Mutating a minibinder against a Hydrogenophaga hydrolase

The target is an alpha/beta fold family hydrolase from Hydrogenophaga intermedia.

Target sequence: MASEALHMARAGKGDPLVMVHGYLGGSSQWTAELQALGAHLDVIAPDLPGFGKSRHLTSPDRIEGYASAVLHALDQLGVQRFHLLGHSMGGMIVQEMVRLAPTRVDRLVLYGTGPLGLLPGRFETMERSRERLAEDGVSSFSVQ

Starting binder sequence: MVRAYFLRNEDGEVVALAVELGGDSDVPVKLARALDLTVERRDVTREEFRRYVRELFEEGTVEL

Predicted starting complex, target first:
């Protein structure tokens, strides 16, 4: 019975804040935020299944799968209540996390001004998001 | 300037923020309905939005 834990970058103490990256990203996109927000919060930035240091894990086919994976990982860390921030595709994931566990989320930020922020801001499948990224290229992830 | 959305609970506290998610995003409205929140849209600078995010997470409230 194998437990496949997500890799998480983590810094600070205080109320938990979970920061969810977008497609082709990773927890490393949050280095500056971990430092700045970690001064006052317990900042947790998972690498989603199939990304970053979790790239050995199977990527889910749908946003729901990513949301469930993050919630499961937080359960294993004993993190019951938290703030959430999602960037780009991560914004879709955190919206699904709120839908699945509305009483666990204290404050929410959706931040989609990156290159993927040109998406309609609708829930969509991971497959559709991948198709858009393939058309736009990876350099579009430079927007903060 | 960015288009930002401020979502408030019945006590008037801002509990969620969204920055413009494309031109015709209905995500903030759908989210507000699901959580029984009200939506206020404002154009703000990127620096202001970053400050509001910090205030929301660190102080638990945003004063516009």
């Amino acid at each position: 019975m194998a437990s496949e834990a997500l890799h998480m970058a983590r810094a600070g103490k205080g109320d938990p804040l979970v920061m969810v990256h977008g497609y082709l990203g990773g927890s490393s996109q949050w280095t500056a935020e971990l430092q700045a927000l970690g001064a006052h919060l317990d900042v947790i930035a998972p690498d989603l299944p199939g990304f970053g240091k979790s790239r050995h894990l199977t990527s889910p086919d749908r946003i729901e799968g990513y949301a469930s994976a993050v919630l499961h990982a937080l359960d294993q860390l004993g993190v019951q209540r938290f703030h959430l921030l999602g960037h780009s595709m991560g914004g879709m994931i955190v919206q699904e996390m709120v839908r699945l566990a509305p009483t666990r989320v204290d404050r929410l930020v959706l931040y989609g001004t990156g290159p993927l922020g040109l998406l309609p801001g609708r829930f969509e499948t991971m497959e559709r998001s991948r198709e858009r990224l393939a058309e736009d290229g990876v350099s579009s992830f430079s927007v903060q | 300037m960015v288009r930002a959305y401020f979502l408030r609970n019945e006590d008037g506290e801002v509990v969620a923020l969204a920055v413009e998610l494309g031109g015709d995003s209905d995500v903030p409205v759908k989210l507000a309905r699901a959580l029984d929140l009200t939506v206020e849209r404002r154009d703000v600078t990127r620096e202001e939005f970053r400050r509001y995010v910090r205030e929301l997470f660190e102080e638990g409230t945003v004063e516009l």

All structures and outcomes here are computed rather than measured, with each effect judged by comparing predicted interfaces.

The starting design serves as the first reference. Changing binder Val27 to Ser and Leu31 to Lys in the first helix, along with Leu56 to Phe in the second, gives a predicted loss. Originally, Val27 grazes target Gln95 and Leu110, Leu31 rests against target Leu108, and Leu56 lies against target Arg107. The variant cannot be placed reliably on the target. A charged lysine beside a hydrophobic leucine is a plausible cause, but the mutations' effects cannot be separated.

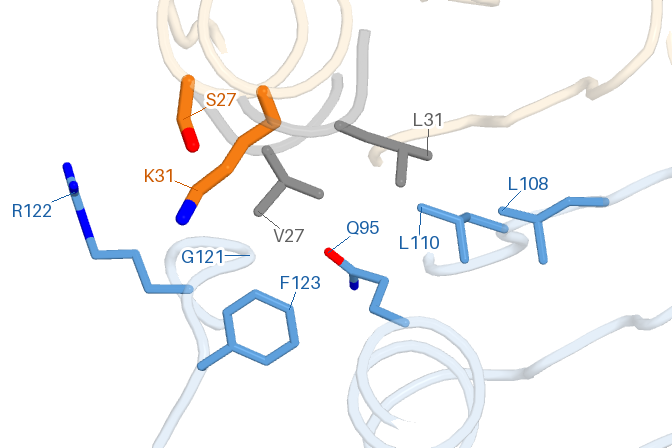
Binder Leu31 to Lys and Val27 to Ser, laid onto the earlier pose near target Gln95, Leu108 and Leu110, with old side chains gray, new ones orange and target residues blue. Throughout, dashed lines are the polar contacts of just the one model drawn; the text counts only contacts that most of the models share.

Mutating binder Gly60 to Trp, in a loop, leaves predicted affinity about the same. The glycine backbone hydrogen-bonds to target Arg107, whereas the tryptophan meets target Ser88 and Met92 in a different pose. The new contacts may offset what is given up, and the reference stays.

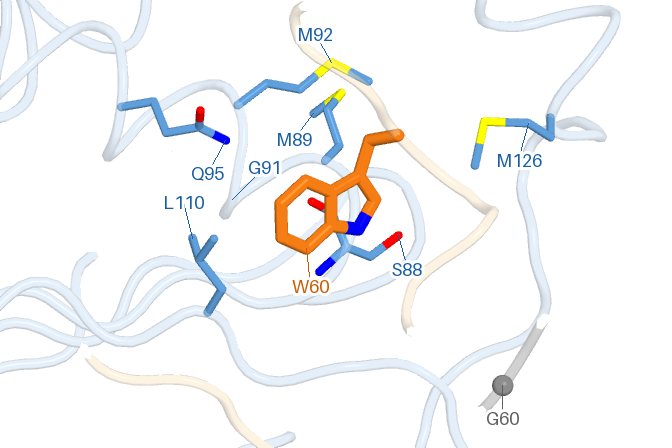
Binder Gly60 to Trp near target Ser88 and Met92, with the old binder laid onto the new pose.

With binder Leu56 changed to Lys, the design is expected to bind about equally well. The pose again differs, and the leucine's packing against target Arg107 gives way to a glancing contact with target Thr113. This says little about how lysine would suit the original site, and the mutation is not kept.

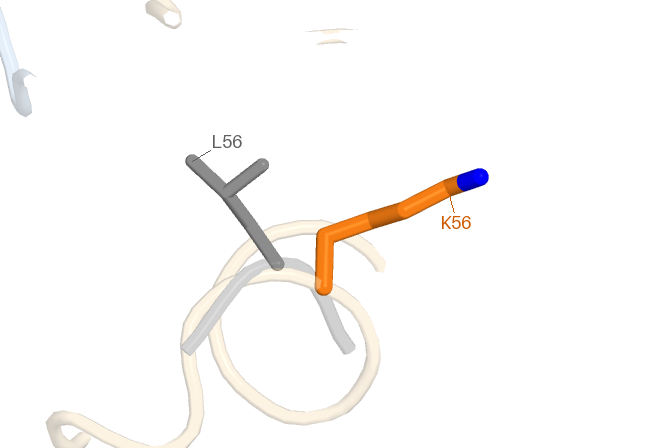
Binder Leu56 to Lys, with the old binder laid onto the new pose.

Binder Leu31 to Met is predicted to bind worse. Leucine sits against target Leu108, while the methionine variant has no dependable placement. Both side chains are hydrophobic, so the compact, branched shape of leucine may matter here.

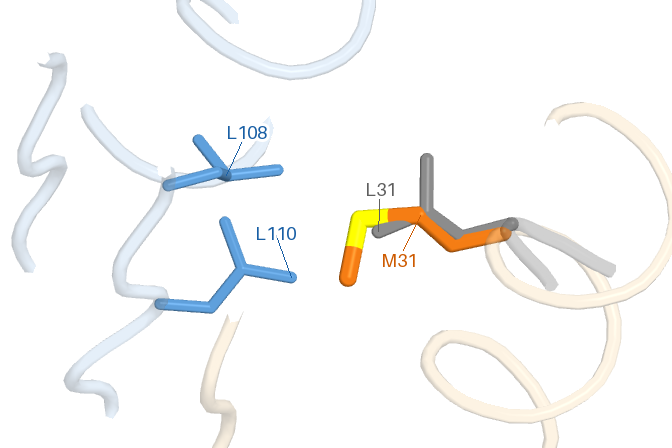
Binder Leu31 to Met, laid onto the earlier pose beside target Leu108 and Leu110.

The next variant changes Val15 to Trp, Val19 to Ala and Glu20 to Thr in the binder's second strand, and predicted affinity rises sharply. This strand pairs with a target strand through backbone hydrogen bonds. Trp15 keeps the valine's contact with target Arg107 and its backbone bond to Leu108, adds packing against Val98, Val105 and Leu108, and hydrogen-bonds to the backbone of Asp106.

As the pose shifts, binder Ala19 retains the backbone bond to target Leu110 and the contact with Tyr111, and gains backbone bonds to Gly112 and Thr113. Binder Thr20 only brushes target Thr113, where glutamate brushed both Gly112 and Thr113. Longer strand pairing could explain the gain, though no single mutation can be credited. This variant becomes the reference.

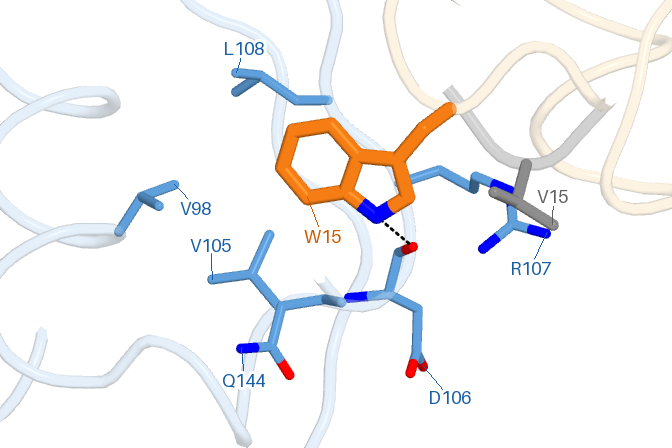
Binder Val15 to Trp among target Val98, Val105, Asp106, Arg107 and Leu108.

Changing binder Thr20 to Gly brings a large predicted loss. Threonine hardly reaches target Thr113, so that contact does not explain why the pose becomes uncertain. Glycine is flexible and forms strands poorly, and it may loosen the segment that pairs with the target.

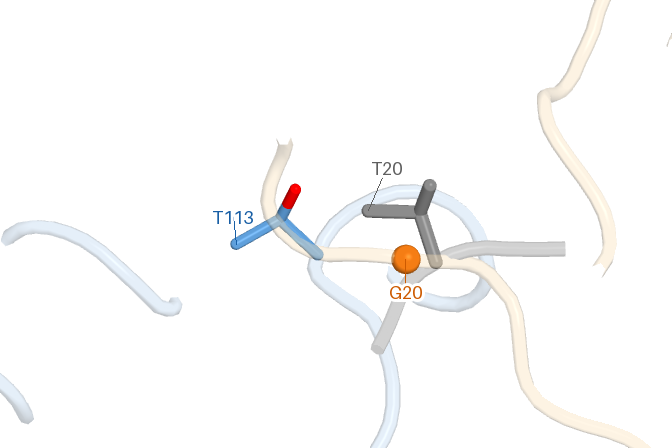
Binder Thr20 to Gly beside target Thr113.

Binder Gly60 to Trp, made in the current reference, is predicted to bind far worse. Glycine still offers its backbone to target Arg107, but this time the tryptophan variant finds no convincing alternative pose. A mutation's effect can depend on the sequence around it.

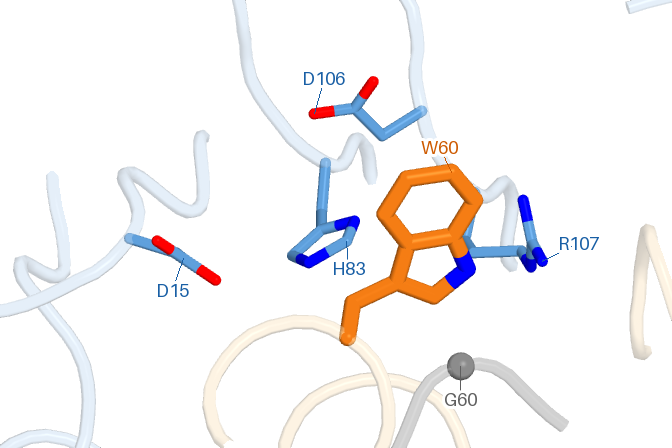
Binder Gly60 to Trp, laid onto the earlier pose near target His83, Asp106 and Arg107.

Predicted affinity is roughly unchanged by binder Trp15 to Leu. Leucine keeps the contact with target Arg107 and the backbone bond to Leu108, but gives up the tryptophan's other interactions. The pose shifts, and binder Ala18 loses its packing against target Leu110. The indole's extra contacts therefore seem dispensable, however persuasive they look. The reference keeps Trp15.

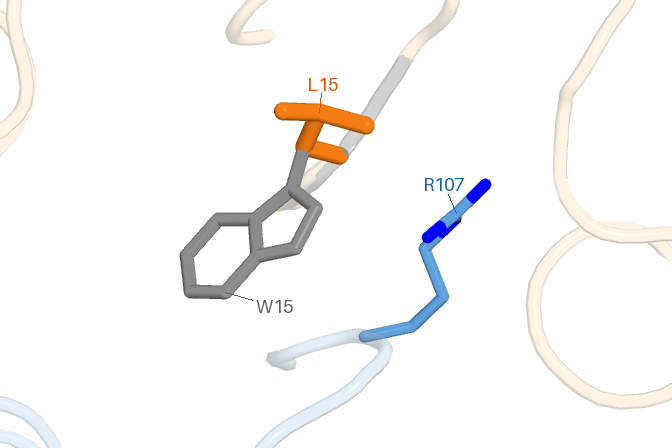
Binder Trp15 to Leu near target Arg107, with the old binder laid onto the new pose.

Mutating Phe57 to Tyr in the binder's second helix makes predicted affinity fall steeply. Phenylalanine nestles among target Leu17, His83, Leu85, Arg107 and Val109, and its backbone hydrogen-bonds to His83. Tyrosine adds only a hydroxyl, yet no trustworthy pose remains. This largely hydrophobic pocket probably lacks the room or the hydrogen-bond partner that the hydroxyl needs.

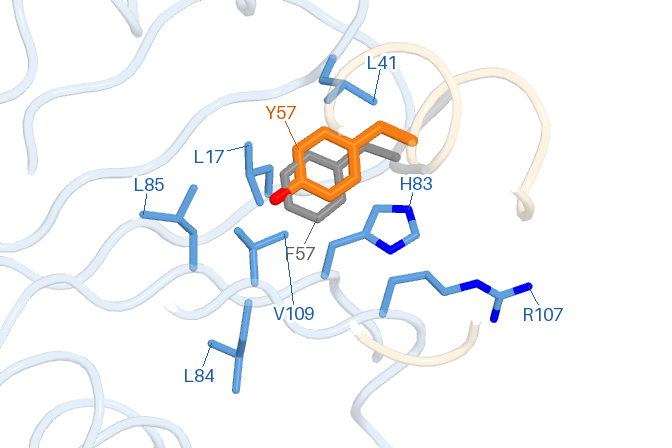
Binder Phe57 to Tyr among target Leu17, His83, Leu85, Arg107 and Val109.

A variant combining binder Ala19 to Val, Phe57 to Arg and Glu59 to Asn is expected to be a much weaker binder. In the reference, Ala19 pairs with the target backbone, Phe57 fills its pocket, and Glu59, in the second helix, makes no lasting contact. The variant's placement is uncertain. Charge in the pocket is a likely problem, although the other mutations may contribute.

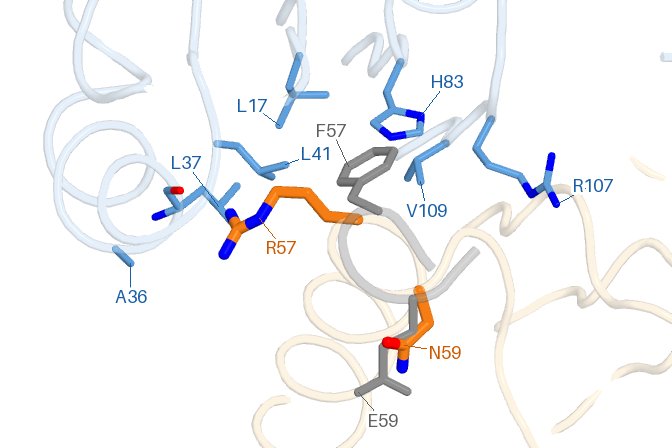
Binder Phe57 to Arg and Glu59 to Asn, laid onto the earlier pose near target Leu17, His83, Arg107 and Val109.

Binder Val53 to Asp, also in the second helix, produces a large predicted loss. Valine lies against target Val109, whereas the aspartate variant cannot be positioned with confidence. Burying a carboxylate against a nonpolar side chain would strip away its water with nothing in return.

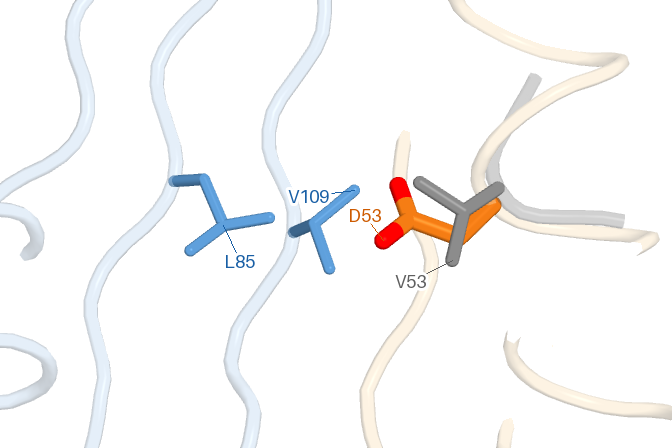
Binder Val53 to Asp beside target Leu85 and Val109.

On its own, binder Phe57 to Arg is predicted to bind far worse. Replacing the ring that contacts target Leu17, Leu85 and Val109 is enough to leave the pose unresolved. Together with the tyrosine result, this suggests that the pocket prefers a wholly nonpolar side chain.

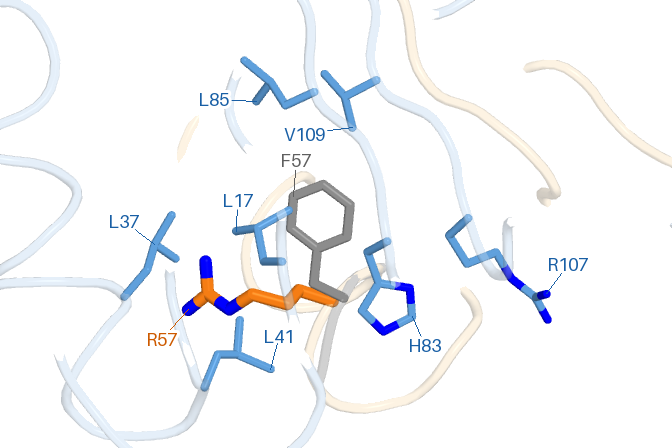
Binder Phe57 to Arg, laid onto the earlier pose among target Leu17, His83, Leu85, Arg107 and Val109.

Changing binder Thr20 to Phe yields a predicted gain. The ring only skims target Gly112, much as threonine skimmed Thr113, so direct contact does not explain it. The pose shifts, bringing binder Arg54 against target Leu37 while binder Leu21 loses its packing with target Gly112. The benefit may come from how the binder sits as a whole. Phe20 joins the reference.

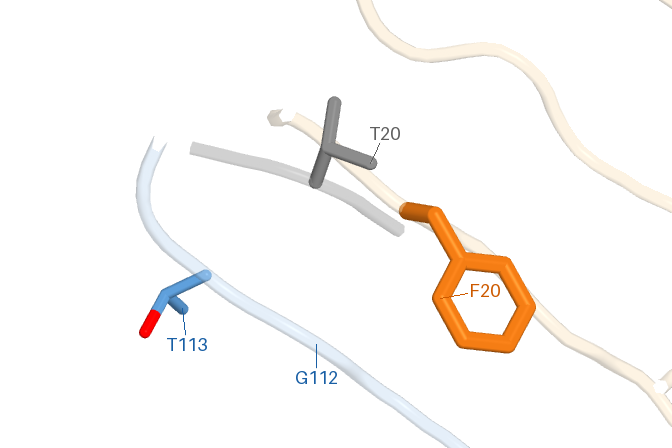
Binder Thr20 to Phe beside target Gly112 and Thr113.

Predicted affinity rises with Ala18 to Ile in the binder's second strand. Both residues contact target Leu110, but isoleucine offers more hydrophobic surface, and its beta-branched shape suits a strand. These advantages may outweigh the loss of packing between binder Ala19 and target Tyr111. The mutation is carried forward.

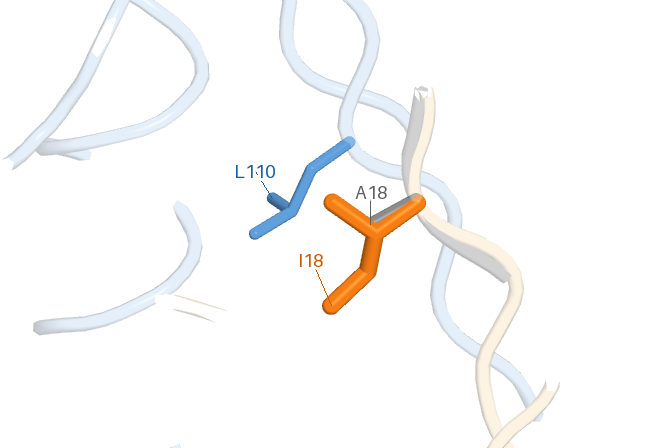
Binder Ala18 to Ile beside target Leu110.

In this updated reference, binder Gly60 to Trp gives a large predicted loss. The glycine backbone bonds to target Arg107 as before, and the variant has no reliable pose. Tryptophan never yields a confident model in the glycine's binding mode, suggesting that this arrangement needs a small or flexible residue.

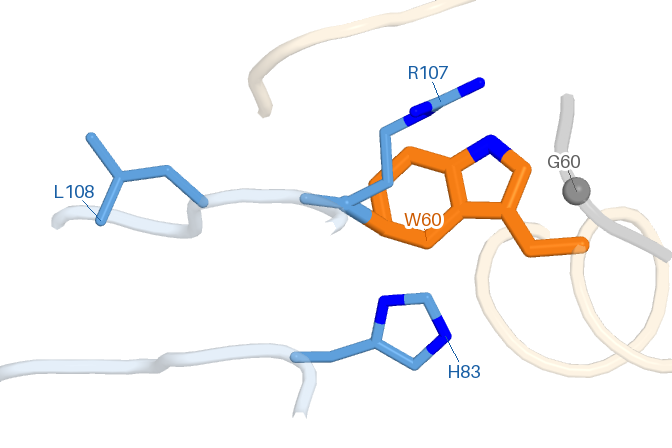
Binder Gly60 to Trp near target His83, Arg107 and Leu108.

Together, binder Asp24 to Phe, Val27 to Met and Arg54 to Asp are expected to make a far weaker binder. Loop position 24 has no steady target contact before or after. Met27 settles against target Gln95 and Leu110, which valine only grazed, while Asp54 keeps little of the arginine's contact with target Leu37.

The pose also shifts. Packing appears between binder Phe20 and target Thr113, binder Leu21 and target Gly112, and binder Phe57 and target Leu41. It disappears between binder Trp15 and target Asp106 and Arg107, and between binder Leu21 and target Thr113. These exchanges do not clearly explain so large a loss, no mutation can be singled out, and none is kept.

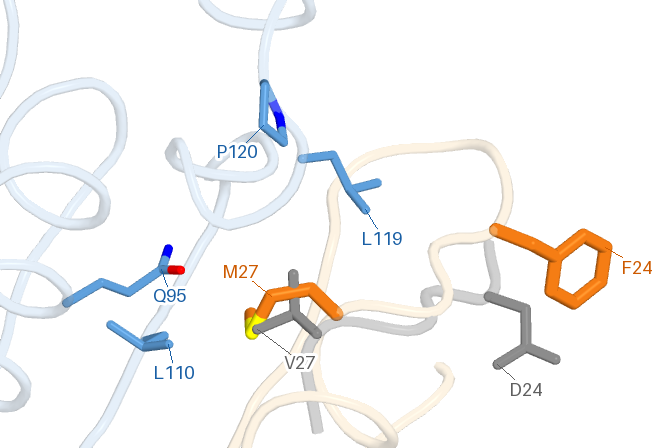
Binder Val27 to Met and Asp24 to Phe, with target Gln95, Leu110, Leu119 and Pro120.

The best design overall carries Val15 to Trp, Ala18 to Ile, Val19 to Ala and Glu20 to Phe, all in the binder's second strand. Its interface is confidently modelled, and it is predicted to bind far better than the starting design.

Final binder sequence: MVRAYFLRNEDGEVWALIAFLGGDSDVPVKLARALDLTVERRDVTREEFRRYVRELFEEGTVEL

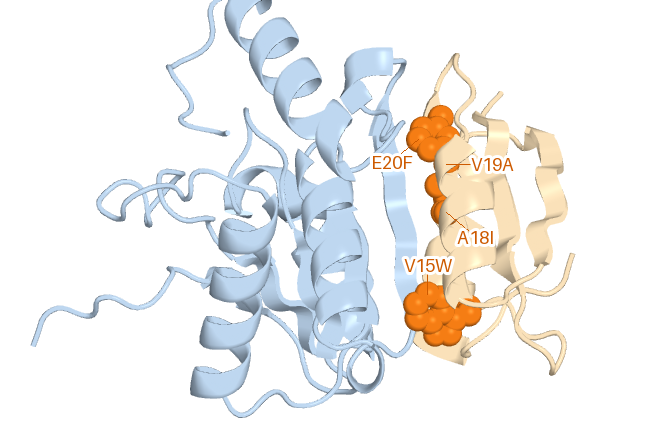
The whole final complex, with the target pale blue, the binder pale orange and side chains that differ from the start as orange spheres.

Against this target, the predictions favor a binder strand whose backbone, at positions 15, 17, 19 and 21, pairs with target Leu108, Leu110 and Gly112. On that strand they prefer isoleucine to alanine at 18, against target Leu110, and phenylalanine to threonine at 20, where glycine should be avoided. Position 15 accepts tryptophan or leucine. Alanine at 19 accompanies the longer pairing, though its contribution is never isolated.

Around the strand, the predictions favor nonpolar side chains on the binder's helices: Leu31 near target Leu108, Val53 against target Val109, and Phe57 in the pocket lined by target Leu17, Leu85 and Val109. They also favor keeping binder Gly60, whose backbone bonds to target Arg107. They disfavor aspartate at 53, arginine at 57 and, in this pose, tryptophan at 60, and they caution against even such conservative mutations as Leu31 to Met and Phe57 to Tyr.